# Side-chain swaps in a minibinder for a Gilvibacter phosphopantetheinyl transferase

The target was a 4'-phosphopantetheinyl transferase domain-containing protein from an unclassified Gilvibacter, possibly just one domain of it.

Target sequence: MIGNDVVDLTISEFKSEQRFWRYANKMCSASEQAQFGVFEARDISIWRFWSLKEAAFKAAVRLGYAEDFSPSRTQVVLLDNTQSKISLGDLEFLGISELSGDCLYAEVRHCSAALKKVSRRSADNPRAIEYKGCLPYVSMGRDTLYPASLSHHGKYYRLIYWSA

Starting binder, 69 residues: MDEKFLIRFFNPKFIMDKYDELLDLNGDKDEISYEEFLDYLESKFPGVKFFKKILKKIEKVFRIFFPDF

Co-folded model of the target and the binder:
């Protein structure tokens, strides 16, 4: 199962230390805050944690996770500037995150998830999206639905789906 | 546009971006009530106060940052 999240850093600046720490203290544990600034600037680190937590939640919902999004119940450990491990309850994920210009993009996969190919799509190549409940699917025809994750922030839109 | 389609845009980042916009508009105000925030969102997205699932999501995100409201 997959989840993604994108952050447009051009609209994500903190206008004061008070605003930064309000978000940091609600989104990140003390151990996560200790990783701020280690691999990148502090203000980028917080968005990397945020994006990984949102991506993990999206993947968890597809696995039957019934609780609401909870940053405090989600633990992220950055292994380097691209790889991470995420835990949410009993679920564990492997995360990949990438900064390209002002676009921070995170994608997570369940540790037991298949090594199936995941196709990324931009806003310039739309796919038919169907929802079953709150869960998106790429439609390749009425009888073929691929689990999908889509994310939008600022000027960025990222769609991935689990193609078999 | 129905509620299921619109709710995809009301993720935690988007909701808190709108809260920060309202903080900016109010200058040196340190706290904004939940009602003030909903009024602002209604001004930006007419009808939002009638979309039960969106309201629930907004409230849940708001509780992350302001658990005592």

The target site combined an aromatic and nonpolar patch (Tyr23, Met27, Trp47, Trp50) with acidic residues (Asp5, Glu54, Asp68) and a basic stretch (Lys15, Arg19, Arg22). It extended to Tyr131, Cys134, His152 and His153. All structures and binding effects described here were computed, not measured.

Each candidate carried one swap and was compared with the current lead, initially the starting binder. Swapped positions always belong to the binder.

## Helix 2 and the surrounding contacts

The first candidate changed Met16 to Gln in helix 2, where the methionine lay against target Tyr23 and made a backbone hydrogen bond to it. Modelled with the target, the variant appeared a far weaker binder. It could not be placed reliably. Glutamine is similar in length to methionine, so its polar amide was the likely problem beside an aromatic surface.

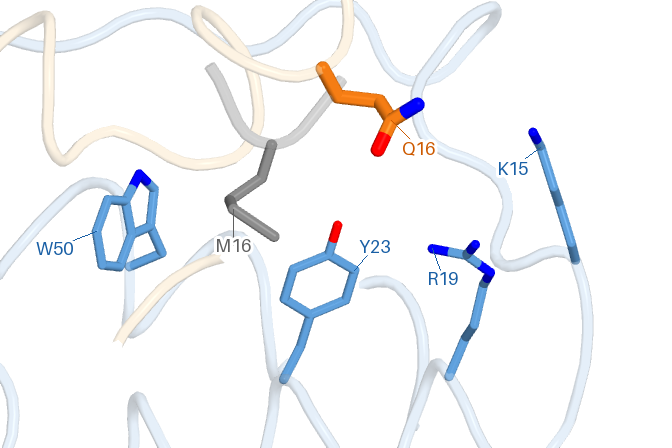
Met16 to Gln near target Lys15, Arg19, Tyr23 and Trp50, with the old side chain gray, the new one orange and target residues blue. In every panel, a dashed line is a polar contact in that particular model; a bond that most other predictions lack is treated as absent in the text.

Ile64 to Glu altered a helix 4 residue that rested on target Pro71. The prediction was for reduced binding. No dependable binding mode emerged, plausibly because a carboxylate is a poor partner for a nonpolar proline ring.

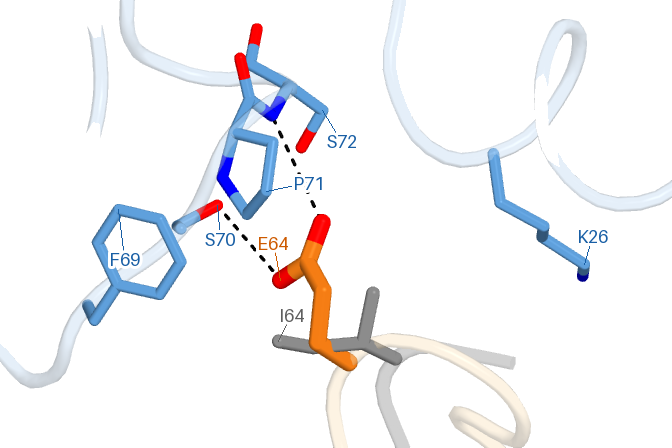
Ile64 to Glu, with target Phe69, Ser70 and Pro71.

Pro12 to Tyr replaced a helix 2 residue that sat against target Glu54 and Phe69. The swap amounted to a downgrade in predicted binding. The complex became uncertain; tyrosine may have been too large for the space, and the helix also lost proline's backbone constraint.

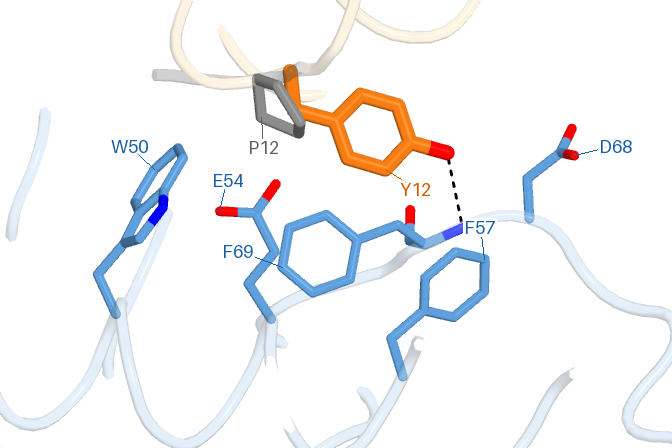
Pro12 to Tyr, with target Trp50, Glu54 and Phe69.

Asp24 to Trp concerned a helix 2 residue that formed salt bridges with target Lys15 and Arg19. With tryptophan present, the binder's hold was expected to loosen greatly. Its position on the target was unresolved. A bulky, neutral ring presumably could not replace a compact carboxylate fitted between two positive groups.

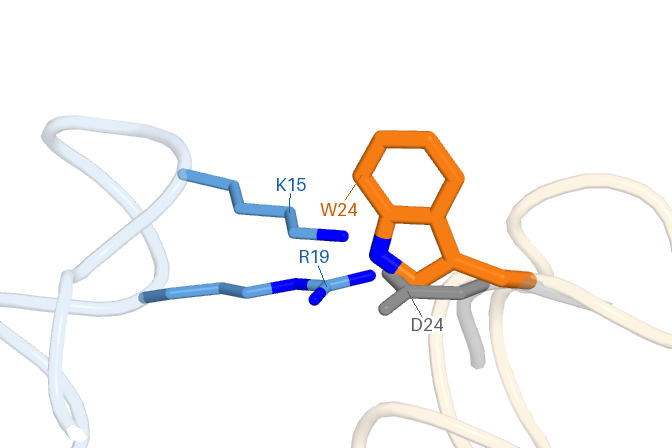
Asp24 to Trp, overlaid on the earlier pose, with target Lys15 and Arg19.

Leu23 to Thr changed the neighbouring residue, which leaned on target Arg19. This candidate was predicted to bind far less tightly than the current lead. It yielded no trustworthy complex. Leucine can cover the aliphatic stem of an arginine, whereas threonine is shorter, more polar and less favorable in a helix; any of these differences may have contributed.

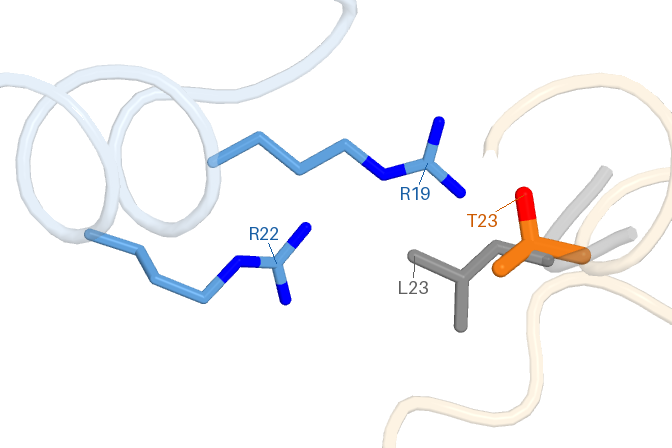
Leu23 to Thr, overlaid on the earlier pose, with target Arg19 and Arg22.

Asp30 to Asn neutralized a loop residue that only grazed target Gln18. In the modelled complex, the variant seemed a weaker binder. Asn30 made no persistent contact. Binder Pro12 gained target Trp50 and binder Ile64 gained target Phe69, while binder Arg8 left target Tyr131. These changes did not clearly explain the decline.

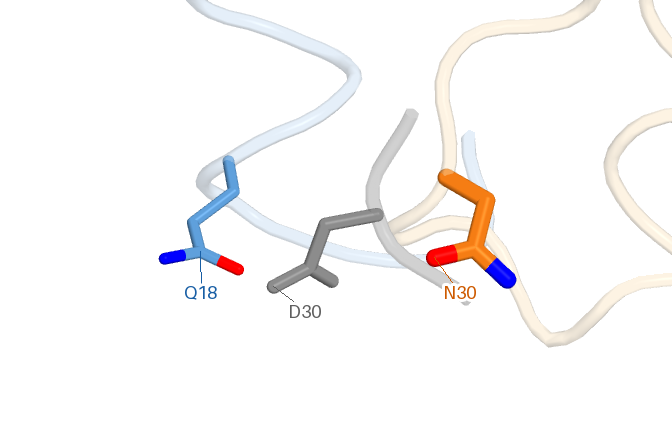
Asp30 to Asn, with target Gln18.

## The surface around target Trp50

Phe65 to Tyr added a hydroxyl to a helix 4 ring that touched target Tyr23, Lys26, Met27 and Trp50. Computed binding went down. The variant had no reliable placement, suggesting that this largely nonpolar recess had little room for a longer, polar-tipped side chain.

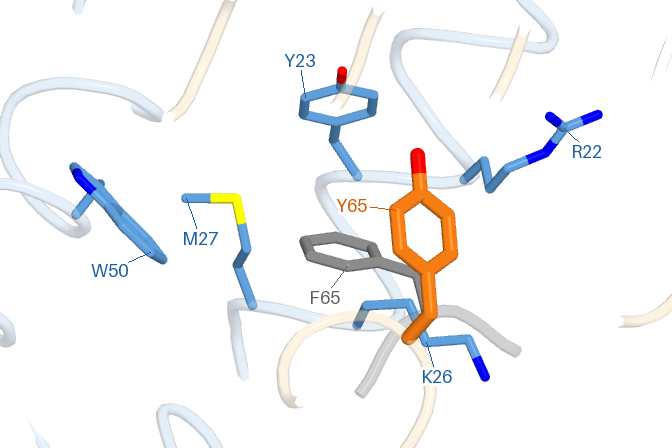
Phe65 to Tyr, with target Tyr23, Lys26, Met27 and Trp50.

Lys13 to Trp replaced a helix 2 residue that formed salt bridges with target Asp5 and Glu54 and lay along Val7, Trp47, Trp50 and His153. This counted as a major downgrade in predicted binding. No credible complex was obtained. Lysine offers a slender nonpolar stem and a positive tip, and tryptophan probably crowded the pocket while leaving both acids unpaired.

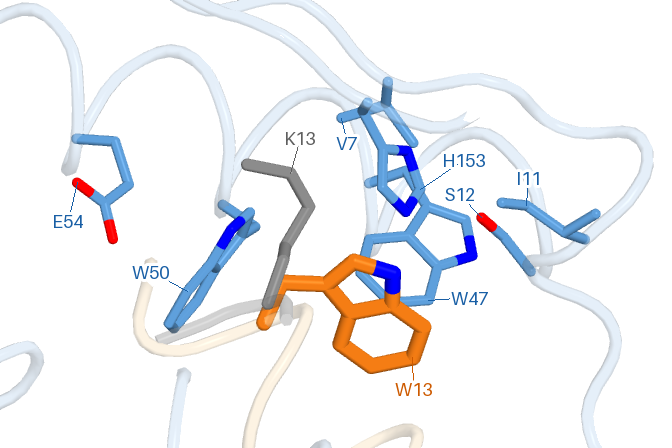
Lys13 to Trp, with target Val7, Trp47, Trp50, Glu54 and His153.

Phe65 to Leu returned to the ring lying against target Tyr23, Lys26, Met27 and Trp50. With leucine in place, the binder's hold was expected to tighten, and this candidate became the current lead. Leu65 touched only Met27 and Trp50, but binder Met16 now reached target Trp47 and Trp50, and binder Arg8 moved from target Tyr131 to Leu150. A smaller nonpolar residue may have let helix 2 settle closer, which would also fit the tyrosine result.

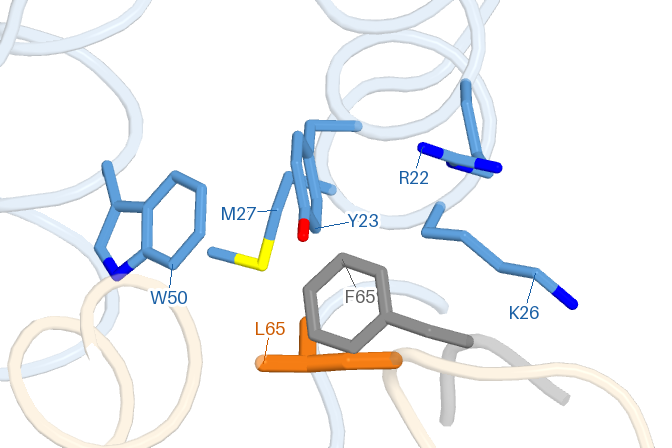
Phe65 to Leu, with target Tyr23, Lys26, Met27 and Trp50.

Met16 to Gln was then made in the Leu65 background, where the methionine touched target Phe14, Tyr23, Trp47 and Trp50. The variant was predicted to bind much less tightly than the current lead. Its placement was uncertain, consistent with the cost of burying an amide among aromatic rings.

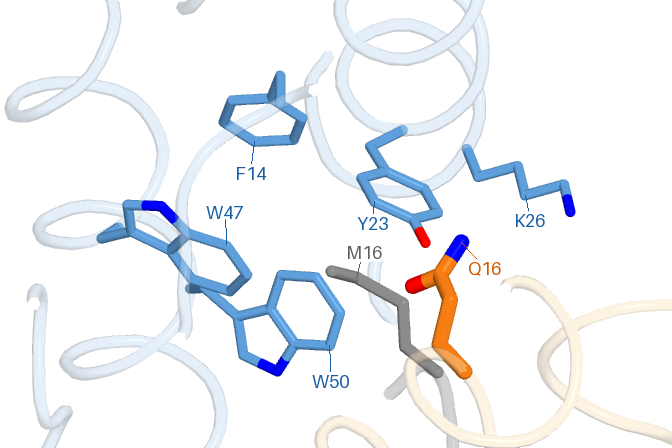
Met16 to Gln, with target Phe14, Tyr23, Trp47 and Trp50.

Lys13 to Asp reversed the charge of the residue that bridged target Asp5 and Glu54 beside the tryptophans. As modelled, this variant appeared a far weaker binder. No well-defined complex formed. Aspartate would be expected to repel both acids, and together with the tryptophan result this pointed to a need for a long, positive side chain.

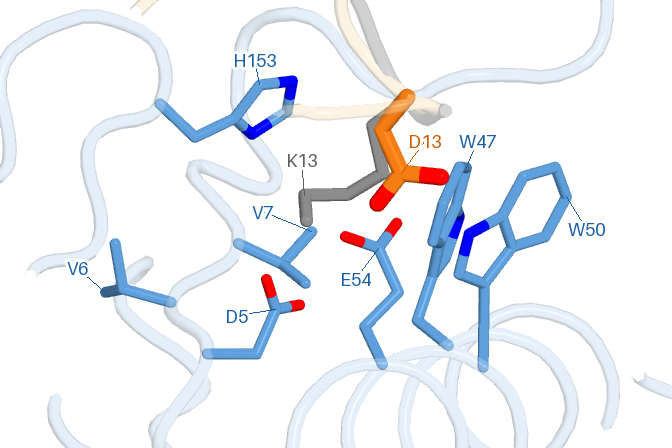
Lys13 to Asp, overlaid on the earlier pose, with target Asp5, Trp47, Trp50 and Glu54.

## Helix 1 and the adjoining aromatic patch

Lys4 to Gly removed a helix 1 side chain that rested on target Tyr131. Predicted binding rose, and the swap was carried forward with Leu65. Gly4 only brushed Tyr131, while binder Ile7 gained target Tyr131 and Cys134, and binder Asn11 hydrogen-bonded to target Glu54. Binder Arg8, Asp17 and Ile64 lost their contacts with target Leu150, His153 and Phe69, respectively. Removing the lysine may have let helix 1 sit more comfortably, although this mixed exchange left the cause uncertain.

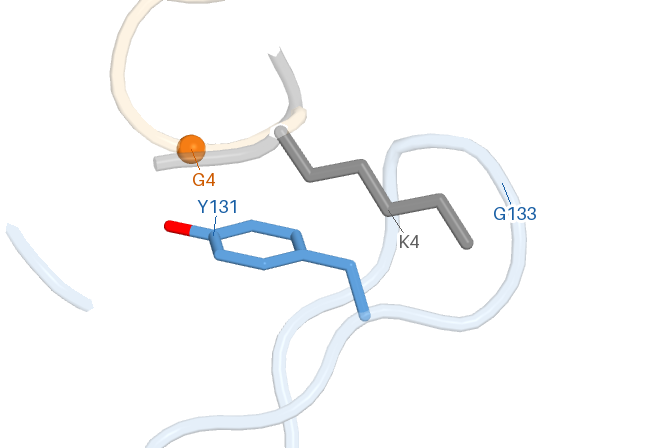
Lys4 to Gly, with target Tyr131 and Gly133.

Met16 to Gln was examined in this new lead, whose methionine contacted target Tyr23, Trp47 and Trp50. The swap was a severe downgrade in computed binding. The binder could not be positioned with confidence, so the changes around helix 1 had apparently not eased the need for a nonpolar residue here.

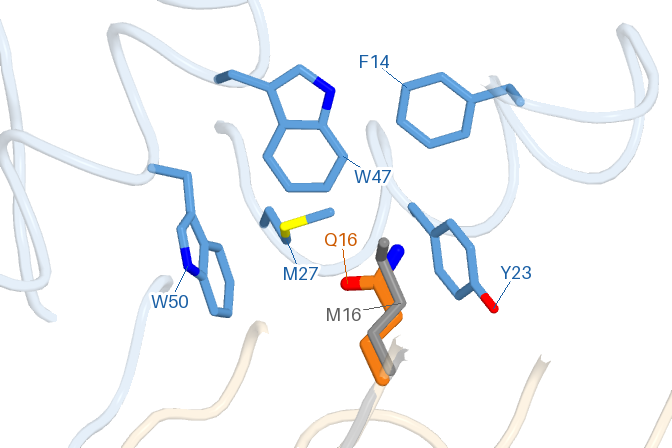
Met16 to Gln, with target Tyr23, Met27, Trp47 and Trp50.

Arg8 to Asn shortened a helix 1 residue that by now had no lasting contact with the target. With asparagine present, the hold was expected to tighten, and this candidate became the current lead. Asn8 hydrogen-bonded to the backbone of target Cys134. Binder Asp2 and Phe5 gained target Tyr131 as binder Ile7 left it, and binder Phe9 met target His152. The binder's Asn11 bond to Glu54 and its Pro12 contact with Trp50 were lost. A short amide probably anchored the helix where the long, flexible arginine had not.

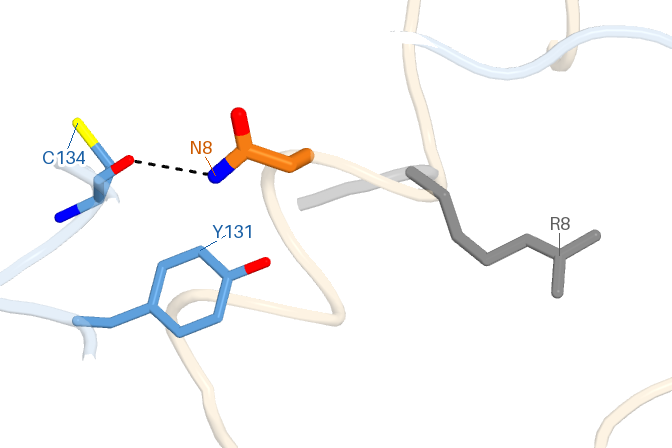
Arg8 to Asn, with the old binder overlaid on the new pose and target Tyr131 and Cys134 shown.

## Helix 4 and helix 2

Lys60 to Ala trimmed a helix 4 residue that lay against target Asp68 and formed a salt bridge with it. The predicted effect was a fall in binding. Ala60 still touched Asp68 but could not pair with its charge, and binder Lys57 lost both its salt bridge to Asp68 and its hydrogen bond to the target Glu67 backbone. Binder Met16 also left target Phe14. A new bond from binder Lys13 to the target Val6 backbone apparently did not compensate.

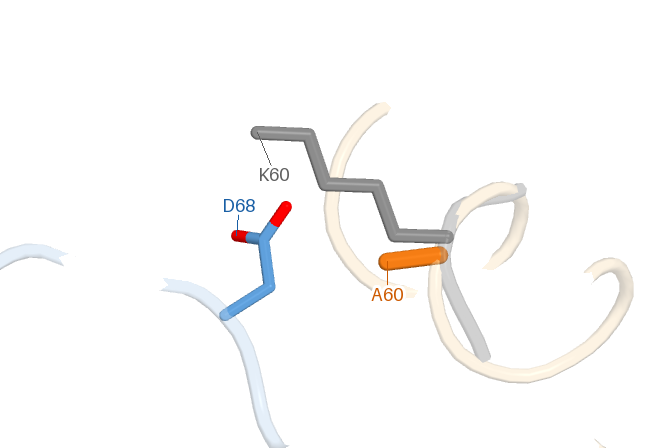
Lys60 to Ala, with target Asp68.

Met16 to Gln was next made in the lead carrying Gly4, Asn8 and Leu65, where the methionine met target Phe14, Tyr23, Trp47 and Trp50. The candidate was predicted to bind far less tightly than the current lead. Once more there was no reliable complex, suggesting that gains elsewhere could not offset a polar group in this patch.

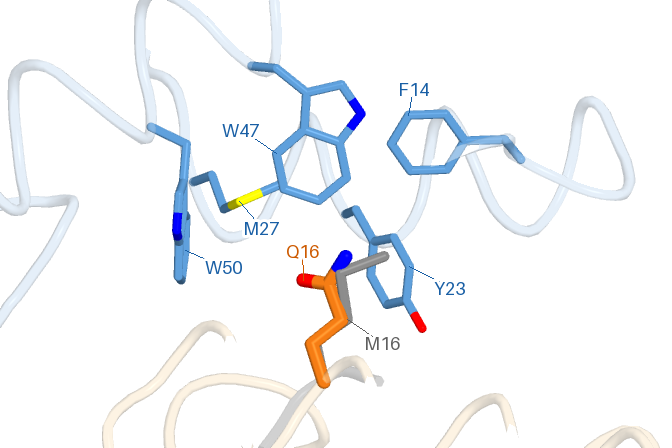
Met16 to Gln, with target Phe14, Tyr23, Trp47 and Trp50.

Asp24 to Glu lengthened the helix 2 acid that paired with target Lys15 and Arg19. Modelled with the target, the variant seemed a much weaker binder. Its binding mode was unresolved even though the charge was preserved. Since tryptophan had also fared badly, the position probably depended on aspartate's short reach, and charge alone was not enough.

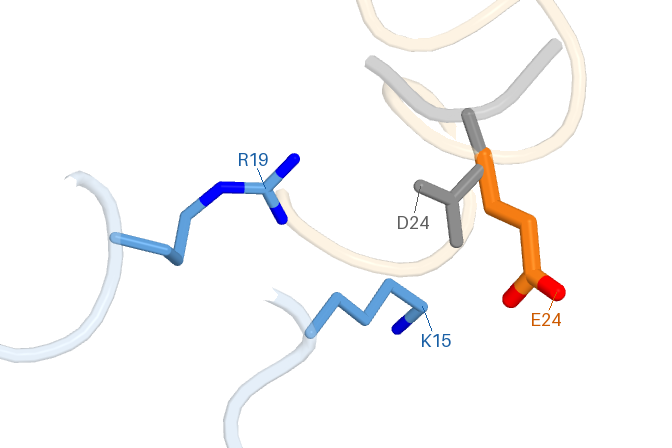
Asp24 to Glu, with target Lys15 and Arg19.

Phe66 to Val reduced a loop residue just beyond helix 4 that touched target Tyr23. Predicted binding stayed about level, and the current lead was retained. Val66 had no stable contact, while binder Ile64 gained target Phe69. The ring may have contributed little, or the new contact may have balanced its loss.

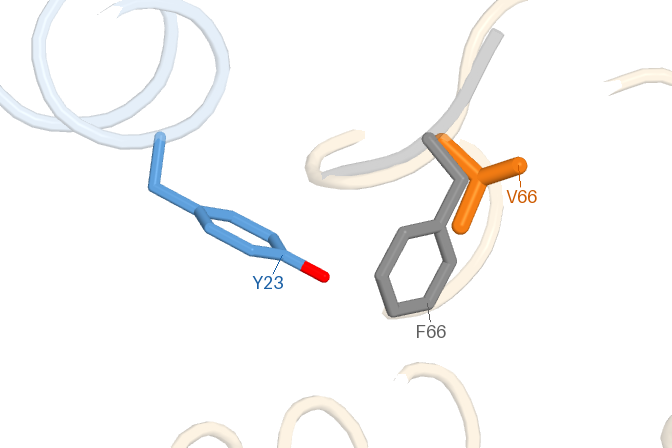
Phe66 to Val, with target Tyr23.

Lys60 to Phe put an aromatic ring in place of the helix 4 lysine paired with target Asp68. The swap was a downgrade in computed binding and was not kept. Phe60 lay against target Phe69 and Pro71, and the binder moved on the target. Binder Phe9 and Asn11 gained hydrogen bonds to target His152, but binder Pro12 left Phe69, and binder Lys13 lost its salt bridge and backbone bond to Glu54. As with alanine, new contacts seemingly could not make up for the lost charge pairing.

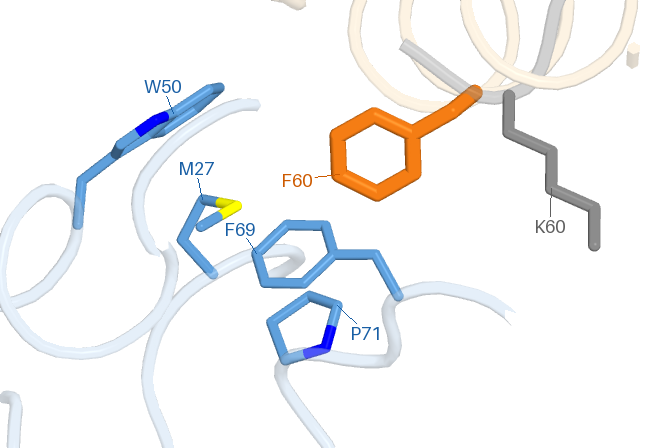
Lys60 to Phe, with the old binder overlaid on the new pose and target Trp50, Phe69 and Pro71 shown.

## The complete interface

The best design combined Phe65 to Leu, Lys4 to Gly and Arg8 to Asn. It was predicted to bind far better than the starting binder, and its interface was modelled with confidence.

Final sequence: MDEGFLINFFNPKFIMDKYDELLDLNGDKDEISYEEFLDYLESKFPGVKFFKKILKKIEKVFRILFPDF

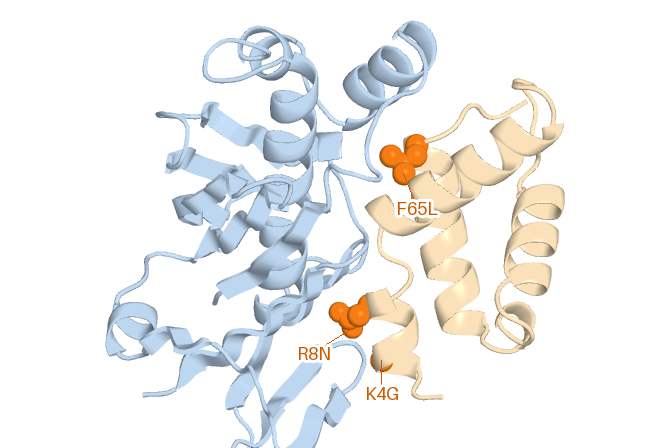
The final complex, with the target pale blue, the binder pale orange and side chains that differ from the start as orange spheres.

The predictions favored a binder anchored by helix 2. This meant a long, positive Lys13 reaching target Asp5 and Glu54, a nonpolar Met16 among the target's aromatic rings, Leu23 along target Arg19, and a short, acidic Asp24 pairing with target Lys15 and Arg19. Pro12 was preferred to a bulky tyrosine.

On helix 4, they favored a positive Lys60 facing target Asp68, a nonpolar Ile64 on target Pro71, and leucine over an aromatic ring at position 65; position 66 tolerated valine. On helix 1, they favored glycine at position 4 and a short amide at position 8 to meet the target Cys134 backbone. The changes they disfavored were polar groups at the nonpolar contacts, extra bulk at positions 12, 13, 24 or 65, and loss of charge at positions 13, 24, 30 or 60.